# Tuning an antibody Fv against a DUF2591 domain-containing protein

An isoleucine on one strand of the target, a DUF2591 domain-containing protein from Burkholderiaceae, offers a binder both a branched, oily side chain and a backbone that can accept or donate hydrogen bonds. The starting antibody gathers part of its CDR-L1 loop around this residue.

Target sequence: MHPIEVASLVGAALDYWVARSLDMRTPVIVAERHGTDECLVEVDGTVFETFAPSADEEVCDKIIGASPVRLMRIGTPIGPAWAALTPTGLRFISVSWRIAALRALVALRYGAFVFDEVET

Starting design: VH: QVQLVQSGAEVKKPGSSVKVSCKASGGTFRDYAIHWVRQAPGQGLEWMGIIFPRQDVTYYNQRFKGRVTITADESTSTAYMELSSLRSEDTAVYYCARPQGGDNPSGYFEVWGQGTLVTVSS VL: DIVMTQTPLSLSVTPGQPASISCRSSQSLLHKNLFFRLHWYLQKPGQSPQLLIYEASFRASGVPDRFSGSGSGTDFTLKISRVEAEDVGVYYCMQSLRSRSTFGQGTKLEIK

The predicted pose of the binder on its target:
């Protein structure tokens, strides 16, 4: 296993761990679409669809609106940003409220680290 | 407040092994990573590795080439570092270190053990 | 591996005068969480290291305000506005950007 800081998650990796946090079916990361990684989830039997709450405001808003994650504006060394907080006091910071909030959502289940399982 | 108390000084012969203990008190043990850092006499600090006690996951500085084993025992709140095939250049003070609490996202070491001197001599 | 380079490696200061220690990293230490993963420790003679500054600029609990940290990207500075006798020891910068931490070589501070 390899430890990955939740505070460093972006893009498809963040989407994957969000899917894991929500107990979605068979989340996978694929590399060939548009030259960037995407997270897919199993929707109906063998059908897989893109799951990208980190890039989709409507999807993210629905997920976060149902969660205890709190958001606030803060200052950082590089300018204003969003802080997302878990009820246990973990704090996740990004210029994107979506990324901050989704990191906090992952941390609700896994804490500050996720552990990458070896894939072959 | 978390405190880390390490086992006492040891004198070892080349080729043998040493196992240093680090007992945590005053805080949650299983949810926080424990790091090991060593310092040869008159030298700087060298990071050796980390353990995540809950997952029993370890990651090592490859400079030690598989000679280091880090373990943890949640029931006693104690981490261990074992260094095998000892050489004279392994003479050092060995420290364990960790964050103080759960709101430390940055991985800096707020709490240090007192250090354990390991002397390797013929 | 991220290489950390401190300058100077030794510093001799008259009490009451300022001191400045530089730390440079081989790559940016800006974390995706928008703070710098650069920390400063002091090791007083015969003691374990102790945290002084975390995330480039925040003082640890109990650290006097004559200590300050600054910098960004790859260049960081620790300043002591007025050196006191109790400040003697070796100062280390450390990066924690990824799972493996690395230290600078250390800067020994002495009183003239």
């Amino acid at each position: 296993m390899h430890p990955i800081e939740v505070a460093s998650l972006v893009g498809a990796a963040l989407d994957y761990w969000v899917a894991r946090s929500l107990d979605m079916r068979t989340p996978v990361i694929v590399a060939e679409r548009h030259g960037t990684d995407e997270c897919l989830v199993e929707v109906d039997g063998t059908v897989f669809e893109t799951f990208a709450p980190s890039a989709d405001e409507e999807v993210c808003d629905k997920i976060i609106g149902a969660s205890p994650v709190r958001l606030m504006r803060i200052g950082t060394p590089i300018g204003p940003a969003w802080a997302a907080l878990t009820p246990t006091g973990l704090r996740f910071i990004s210029v994107s409220w979506r990324i901050a909030a989704l990191r906090a959502l992952v941390a609700l289940r896994y804490g500050a680290f996720v552990f990458d399982e070896v894939e072959t | 407040q978390v405190q880390l108390v390490q086992s006492g000084a040891e004198v070892k012969k080349p080729g043998s092994s040493v196992k240093v203990s680090c007992k945590a008190s005053g805080g949650t043990f299983r949810d926080y990573a424990i790091h090991w850092v060593r310092q040869a006499p008159g030298q700087g600090l060298e990071w050796m590795g980390i353990i995540f006690p809950r997952q029993d996951v370890t990651y090592y500085n490859q400079r030690f080439k598989g000679r280091v084993t880090i373990t943890a025992d949640e029931s006693t709140s104690t981490a261990y570092m074992e260094l095998s095939s000892l050489r004279s250049e392994d003479t050092a003070v060995y420290y364990c270190a960790r964050p103080q609490g759960g709101d430390n996202p940055s991985g800096y070491f707020e709490v240090w053990g007192q250090g354990t001197l390991v002397t390797v001599s013929s | 591996d991220i290489v950390m380079t401190q300058t100077p490696l030794s510093l001799s200061v008259t009490p009451g005068q300022p001191a400045s220690i530089s730390c440079r990293s081989s790559q940016s230490l800006l974390h995706k969480n928008l703070f710098f993963r650069l920390h400063w420790y002091l090791q007083k003679p015969g003691q374990s290291p102790q945290l002084l500054i975390y995330e480039a600029s925040f003082r640890a609990s109990g650290v006097p305000d004559r200590f300050s940290g600054s910098g960004s990207g790859t260049d960081f500075t620790l300043k002591i506005s007025r050196v006191e006798a109790e400040d003697v020891g070796v100062y280390y910068c450390m990066q924690s950007l990824r799972s493996r931490s690395t230290f600078g070589q250390g800067t020994k501070l002495e009183i003239k």

The verdicts on binding here come from evaluating predicted interfaces, so structures and outcomes alike are computed rather than measured. Numbering runs sequentially along each chain and follows no antibody scheme. Binder residues are marked VH or VL.

The isoleucine is target I93. Besides reaching it, CDR-L1 meets the target's T76, P77 and I78 loop and a more polar patch formed by E5, A7 and S8. CDR-H2 covers the target's hydrophobic M1, P3, F113 and F115. Each variant is built on and compared with the reference, meaning the best design so far.

## VL K32D

What is modeled here is VL K32D, and it appears to impair binding severely. In the reference, this CDR-L1 lysine rests against target S8. Aspartate shortens the side chain and reverses its charge, and the variant cannot be placed reliably on the target. With no new contacts to inspect, the cause stays open. The starting design remains the reference.

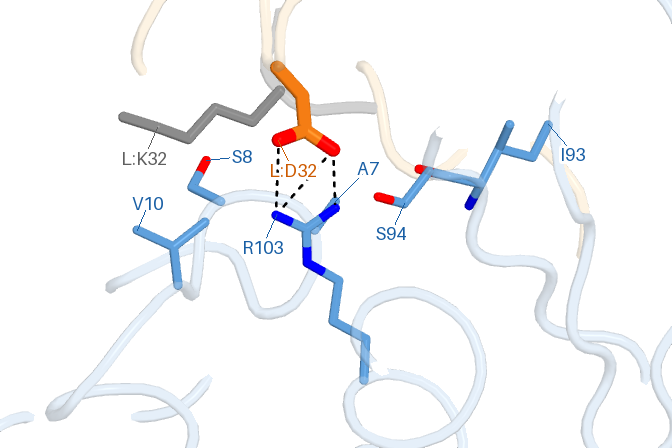
VL K32D is shown with the old side chain in gray, the new one in orange, and target residues including A7, S8 and R103 in blue. Here and below, any dashes link polar atoms that lie close in one sampled model; only those that persist from model to model count as bonds in the text.

## VL K32R, N33F and F35I

In the presence of VL K32R, N33F and F35I, predicted binding is greatly diminished. In the reference, VL N33 hydrogen-bonds to the backbone of target I93, while VL F35 lies against target T76, P77 and I93. A phenylalanine side chain cannot make the asparagine's bond, which is a plausible cost. However, the variant has no dependable pose, and the changes cannot be judged separately. None is kept.

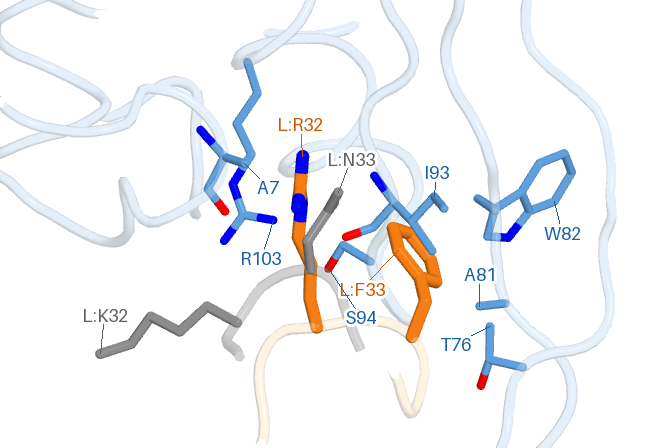
VL K32R and N33F are laid onto the earlier design's pose, near target A7, T76, I93 and S94.

## VL K32S, N33D and F35W

Our model suggests that VL K32S, N33D and F35W together strongly hinder recognition of the target. They remove a positive charge beside target S8, put an acid next to the target's I93 backbone, and enlarge the ring facing target T76 and P77. Any of these could unsettle the loop, and the predicted complex is too uncertain to say which does. The reference stands.

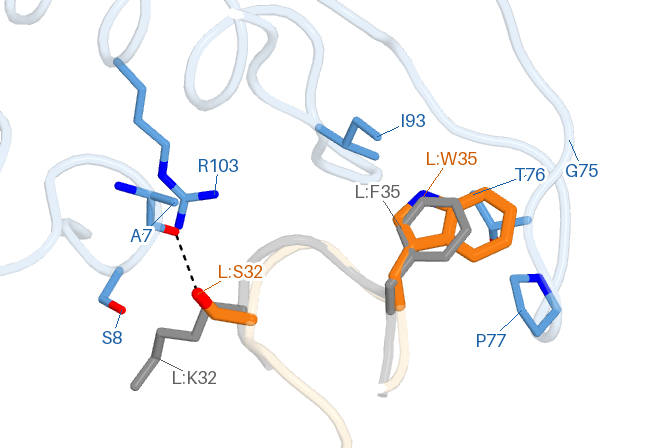
VL F35W and K32S are shown with target S8, T76, P77 and I93.

## VH F52W with VL L30Y and S99T

Think of VH F52W with VL L30Y and S99T as a large downgrade to predicted binding. In the reference, VH F52 sits on target P3, F113 and F115, VL L30 touches target I78, and VL S99 in CDR-L3 has no lasting contact. No trustworthy pose emerges for the variant. Because the changes fall in different loops, even the location of the trouble is unknown, and the set is dropped.

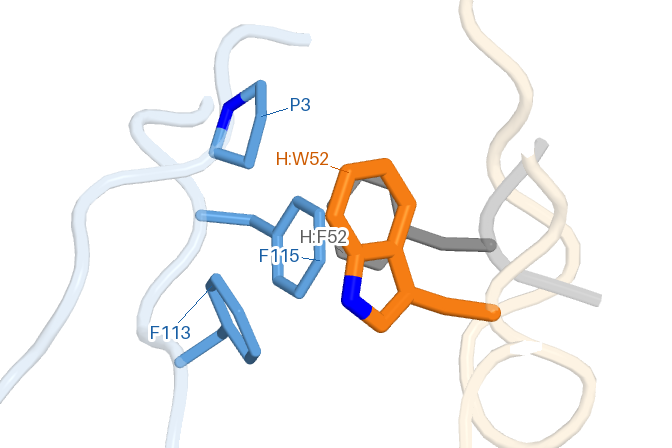
VH F52W is shown with target P3, F113 and F115.

## VL H31G

Introduced into this binder, VL H31G is a major predicted setback for binding. The histidine hydrogen-bonds to target E5 and leans on target A7 and S8. Glycine removes that side chain and makes the backbone more flexible, and the model no longer settles on a binding geometry. Lost contacts, a looser CDR-L1 or both probably account for this. The histidine stays.

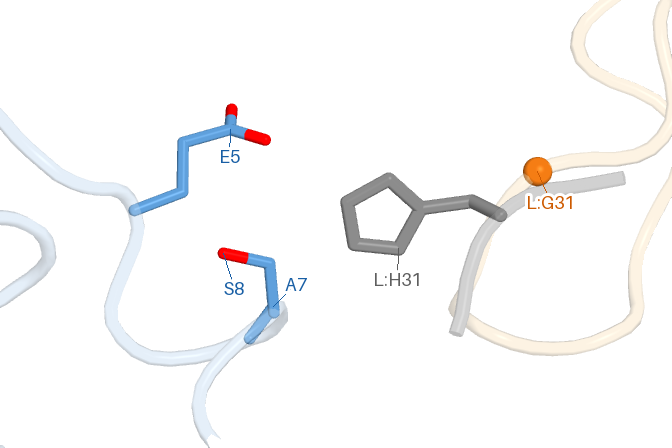
VL H31G is shown with target E5, A7 and S8.

## VL F35N, F36L and R37I

The variant carrying VL F35N, F36L and R37I is classed as sharply reducing predicted affinity. In the reference, both phenylalanines touch target P77, and VL R37 forms a salt bridge with target E5. Aromatic faces generally pair well with proline rings. This variant gives up both faces and the charge at once, and it yields no credible pose from which to weigh those losses. It is discarded.

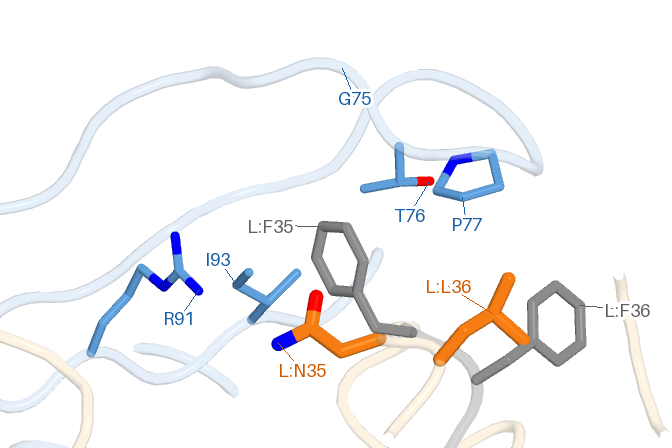
VL F35N and F36L are shown with target T76, P77, R91 and I93.

## VH F29S and F52W with VL F35M

Modeled together, VH F29S, VH F52W and VL F35M appear to enhance binding. The tryptophan meets the same target residues as the phenylalanine, P3, F113 and F115, and its broader ring may cover them more fully. VL M35 keeps target I93 but lets go of T76 and P77. VH position 29, in CDR-H1, makes no stable contact before or after.

Elsewhere, VH P105 reaches target A112, and VL N33 gains a hydrogen bond to the backbone of target R91. Packing is lost between VL H31 and target S8, and between VL N33 and target I93. The interface seems to reseat, but no single change can take the credit, especially as VH F52W also occurs in a discarded variant. This design becomes the reference.

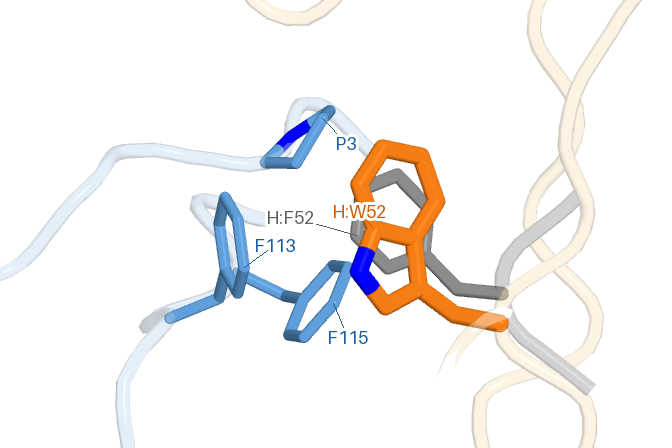
VH F52W is shown beside target P3, F113 and F115.

## VH D103N with VL N33D and M35F

With VH D103N, VL N33D and VL M35F present, modeled binding is much weaker. In the reference, VH D103 in CDR-H3 hydrogen-bonds to the backbone of target A112, and VL N33 does so at target R91 and I93. The variant has no reliable placement. Aspartate lacks asparagine's donor group, and every variant replacing VL N33 fares badly, so the amide may matter, although it is never changed alone. The reference is unchanged.

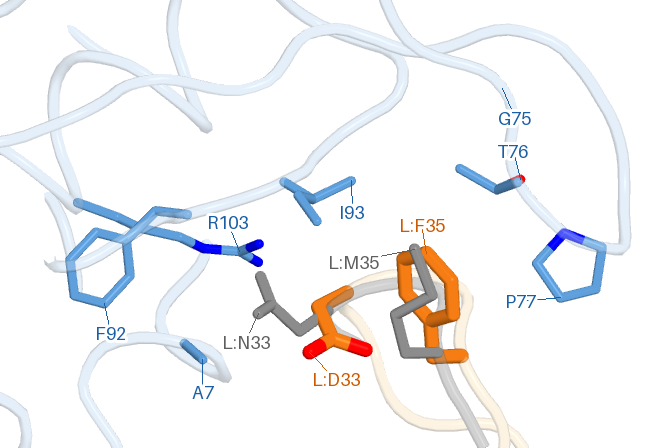
VL M35F and N33D are shown with target A7, T76, P77, F92 and I93.

## VL K32D and S99P

The model suggests that VL K32D with S99P enhances recognition of the target. Where the lysine only rests against target S8, the aspartate also forms a hydrogen bond, a natural role for a short carboxylate beside a serine. VL S99 grazes target F113, whereas the proline has no persistent contact and may act by stiffening CDR-L3.

Both changes enter the reference. Recall that VL K32D alone is strongly unfavorable in the starting design. Its value may depend on the intervening changes, or the proline may supply the benefit.

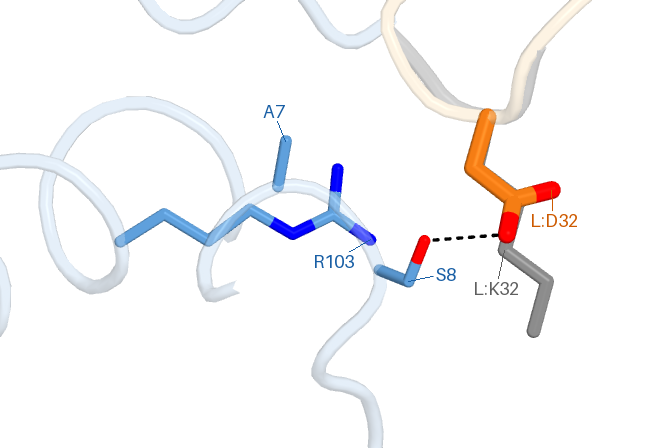
VL K32D is shown with target A7, S8 and R103.

## VL R37Y

Think of VL R37Y as an upgrade to predicted binding. The arginine's salt bridge with target E5 disappears, and the tyrosine only brushes target A7, so the local contacts do not explain the gain.

Farther away, VL M35 picks up target T76, and VH P105 trades target F113 for F92. VH D103 gains packing with target F113 while losing its contact with G111 and its backbone bond to A112. The tyrosine may let the Fv settle better onto the hydrophobic surface. It joins the reference.

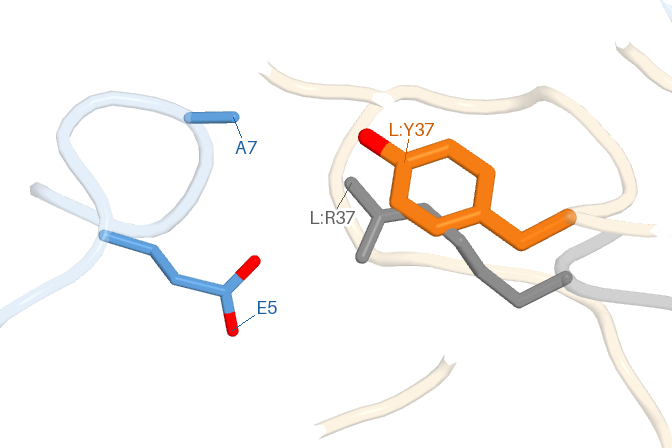
VL R37Y is shown with target E5 and A7.

## VH W52F and D103Y

Introduced together, VH W52F and D103Y are a large setback for computed binding. The smaller VH F52 still touches target P3, F113 and F115, and VH Y103 adds target G111 to the contacts with A112 and F113. Meanwhile, VL M35 loses target T76, and VL R98 loses target E5. Redistributing bulk on VH may shift how VL sits, though neither change is isolated. Both are dropped.

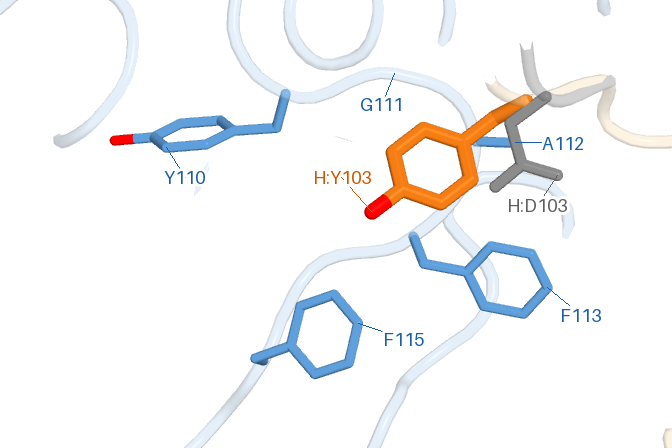
VH D103Y is shown with target G111, A112 and F113.

## VH W52F with VL D32R

The pairing of VH W52F with VL D32R falls in the class predicted to reduce affinity. The phenylalanine keeps the tryptophan's partners, and the arginine still touches target S8, hydrogen-bonding to its backbone. Once again, VL M35 parts from target T76 and VL R98 from target E5. The shared losses cast suspicion on VH W52F without establishing it as the cause. The reference holds.

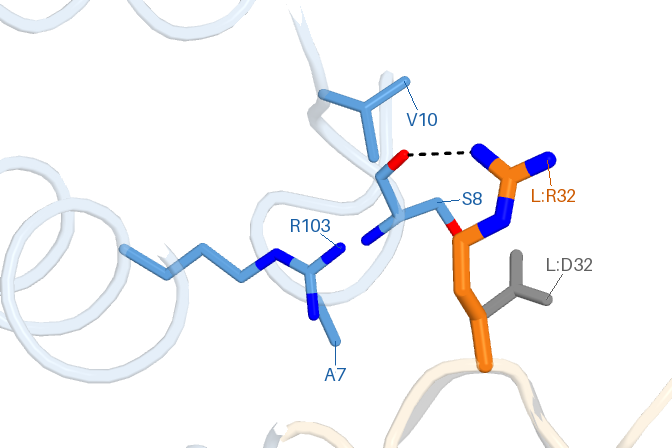
VL D32R is shown with target A7, S8, V10 and R103.

## VL E55Q

The change modeled in this case is VL E55Q, and it appears to impair binding greatly. This CDR-L2 glutamate forms a salt bridge with target R91. Glutamine, similar in size but neutral, holds no steady contact, which points to the charge as the useful feature. VH P105 also loses target F92, and VL D32 loses target S8. New contacts from VL L30 to target I78 and VL H31 to target S8 evidently do not compensate. The glutamate is retained.

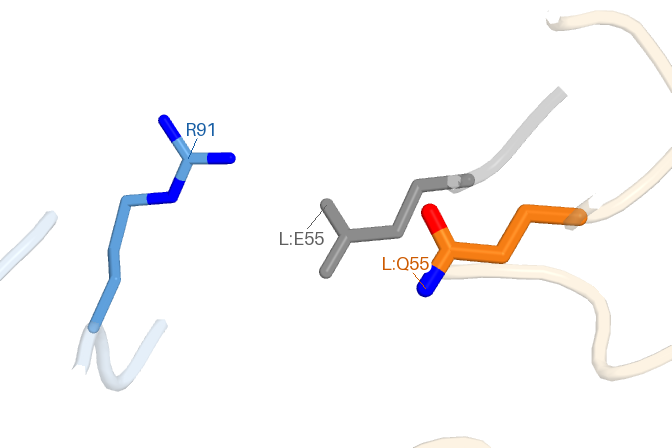
VL E55Q is shown with target R91.

## VL L34M

In the presence of VL L34M, predicted binding is diminished. The leucine nestles among target T76, I78, I93 and S94. Methionine keeps these and extends to target A81 and V95, while VL L30 gains target I78. However, VL D32 loses its hold on target S8, and VL R98 loses target E5. The longer side chain may gain local packing by displacing the binder from the polar patch. The leucine stays.

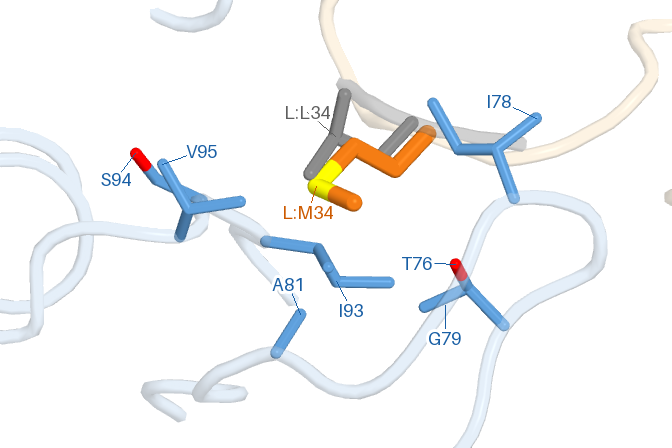
VL L34M is shown with target T76, I78, A81, I93, S94 and V95.

## The resulting design

The best design overall is the reference established by VL R37Y. It carries VH F29S and F52W with VL K32D, F35M, R37Y and S99P. It is predicted to bind far better than the start, and its interface is modeled with confidence.

Final design: VH: QVQLVQSGAEVKKPGSSVKVSCKASGGTSRDYAIHWVRQAPGQGLEWMGIIWPRQDVTYYNQRFKGRVTITADESTSTAYMELSSLRSEDTAVYYCARPQGGDNPSGYFEVWGQGTLVTVSS VL: DIVMTQTPLSLSVTPGQPASISCRSSQSLLHDNLMFYLHWYLQKPGQSPQLLIYEASFRASGVPDRFSGSGSGTDFTLKISRVEAEDVGVYYCMQSLRPRSTFGQGTKLEIK

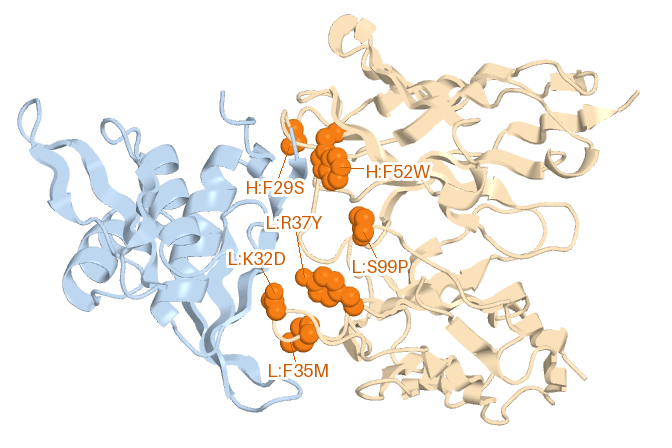
The whole final complex is shown with the target in pale blue, the binder in pale orange, and side chains that differ from the start as orange spheres.

## What this target wants from a binder

Around target I93 and the T76 to I78 loop, the predictions favor hydrophobic side chains: VL L34, M35 and F36. Beside them, the amide of VL N33 bonds to the target's strand backbone. The polar patch suits hydrogen-bonding partners, with VL H31 facing target E5 and, in this background, VL D32 facing target S8. Target R91 calls for the negative charge of VL E55.

On the target's P3, F113 and F115 surface, the favored designs place a broad aromatic ring, VH W52, while VH D103 and P105 cover the area around target A112. At VL position 37, tyrosine is preferred to arginine despite the lost salt bridge.

The predictions argue most directly against reducing VL H31 to glycine, neutralizing VL E55 or lengthening VL L34 to methionine. They also discourage replacing VL N33 or shrinking VH W52, though that evidence comes only from combined changes. A new local contact should always be weighed against what is lost elsewhere in the interface.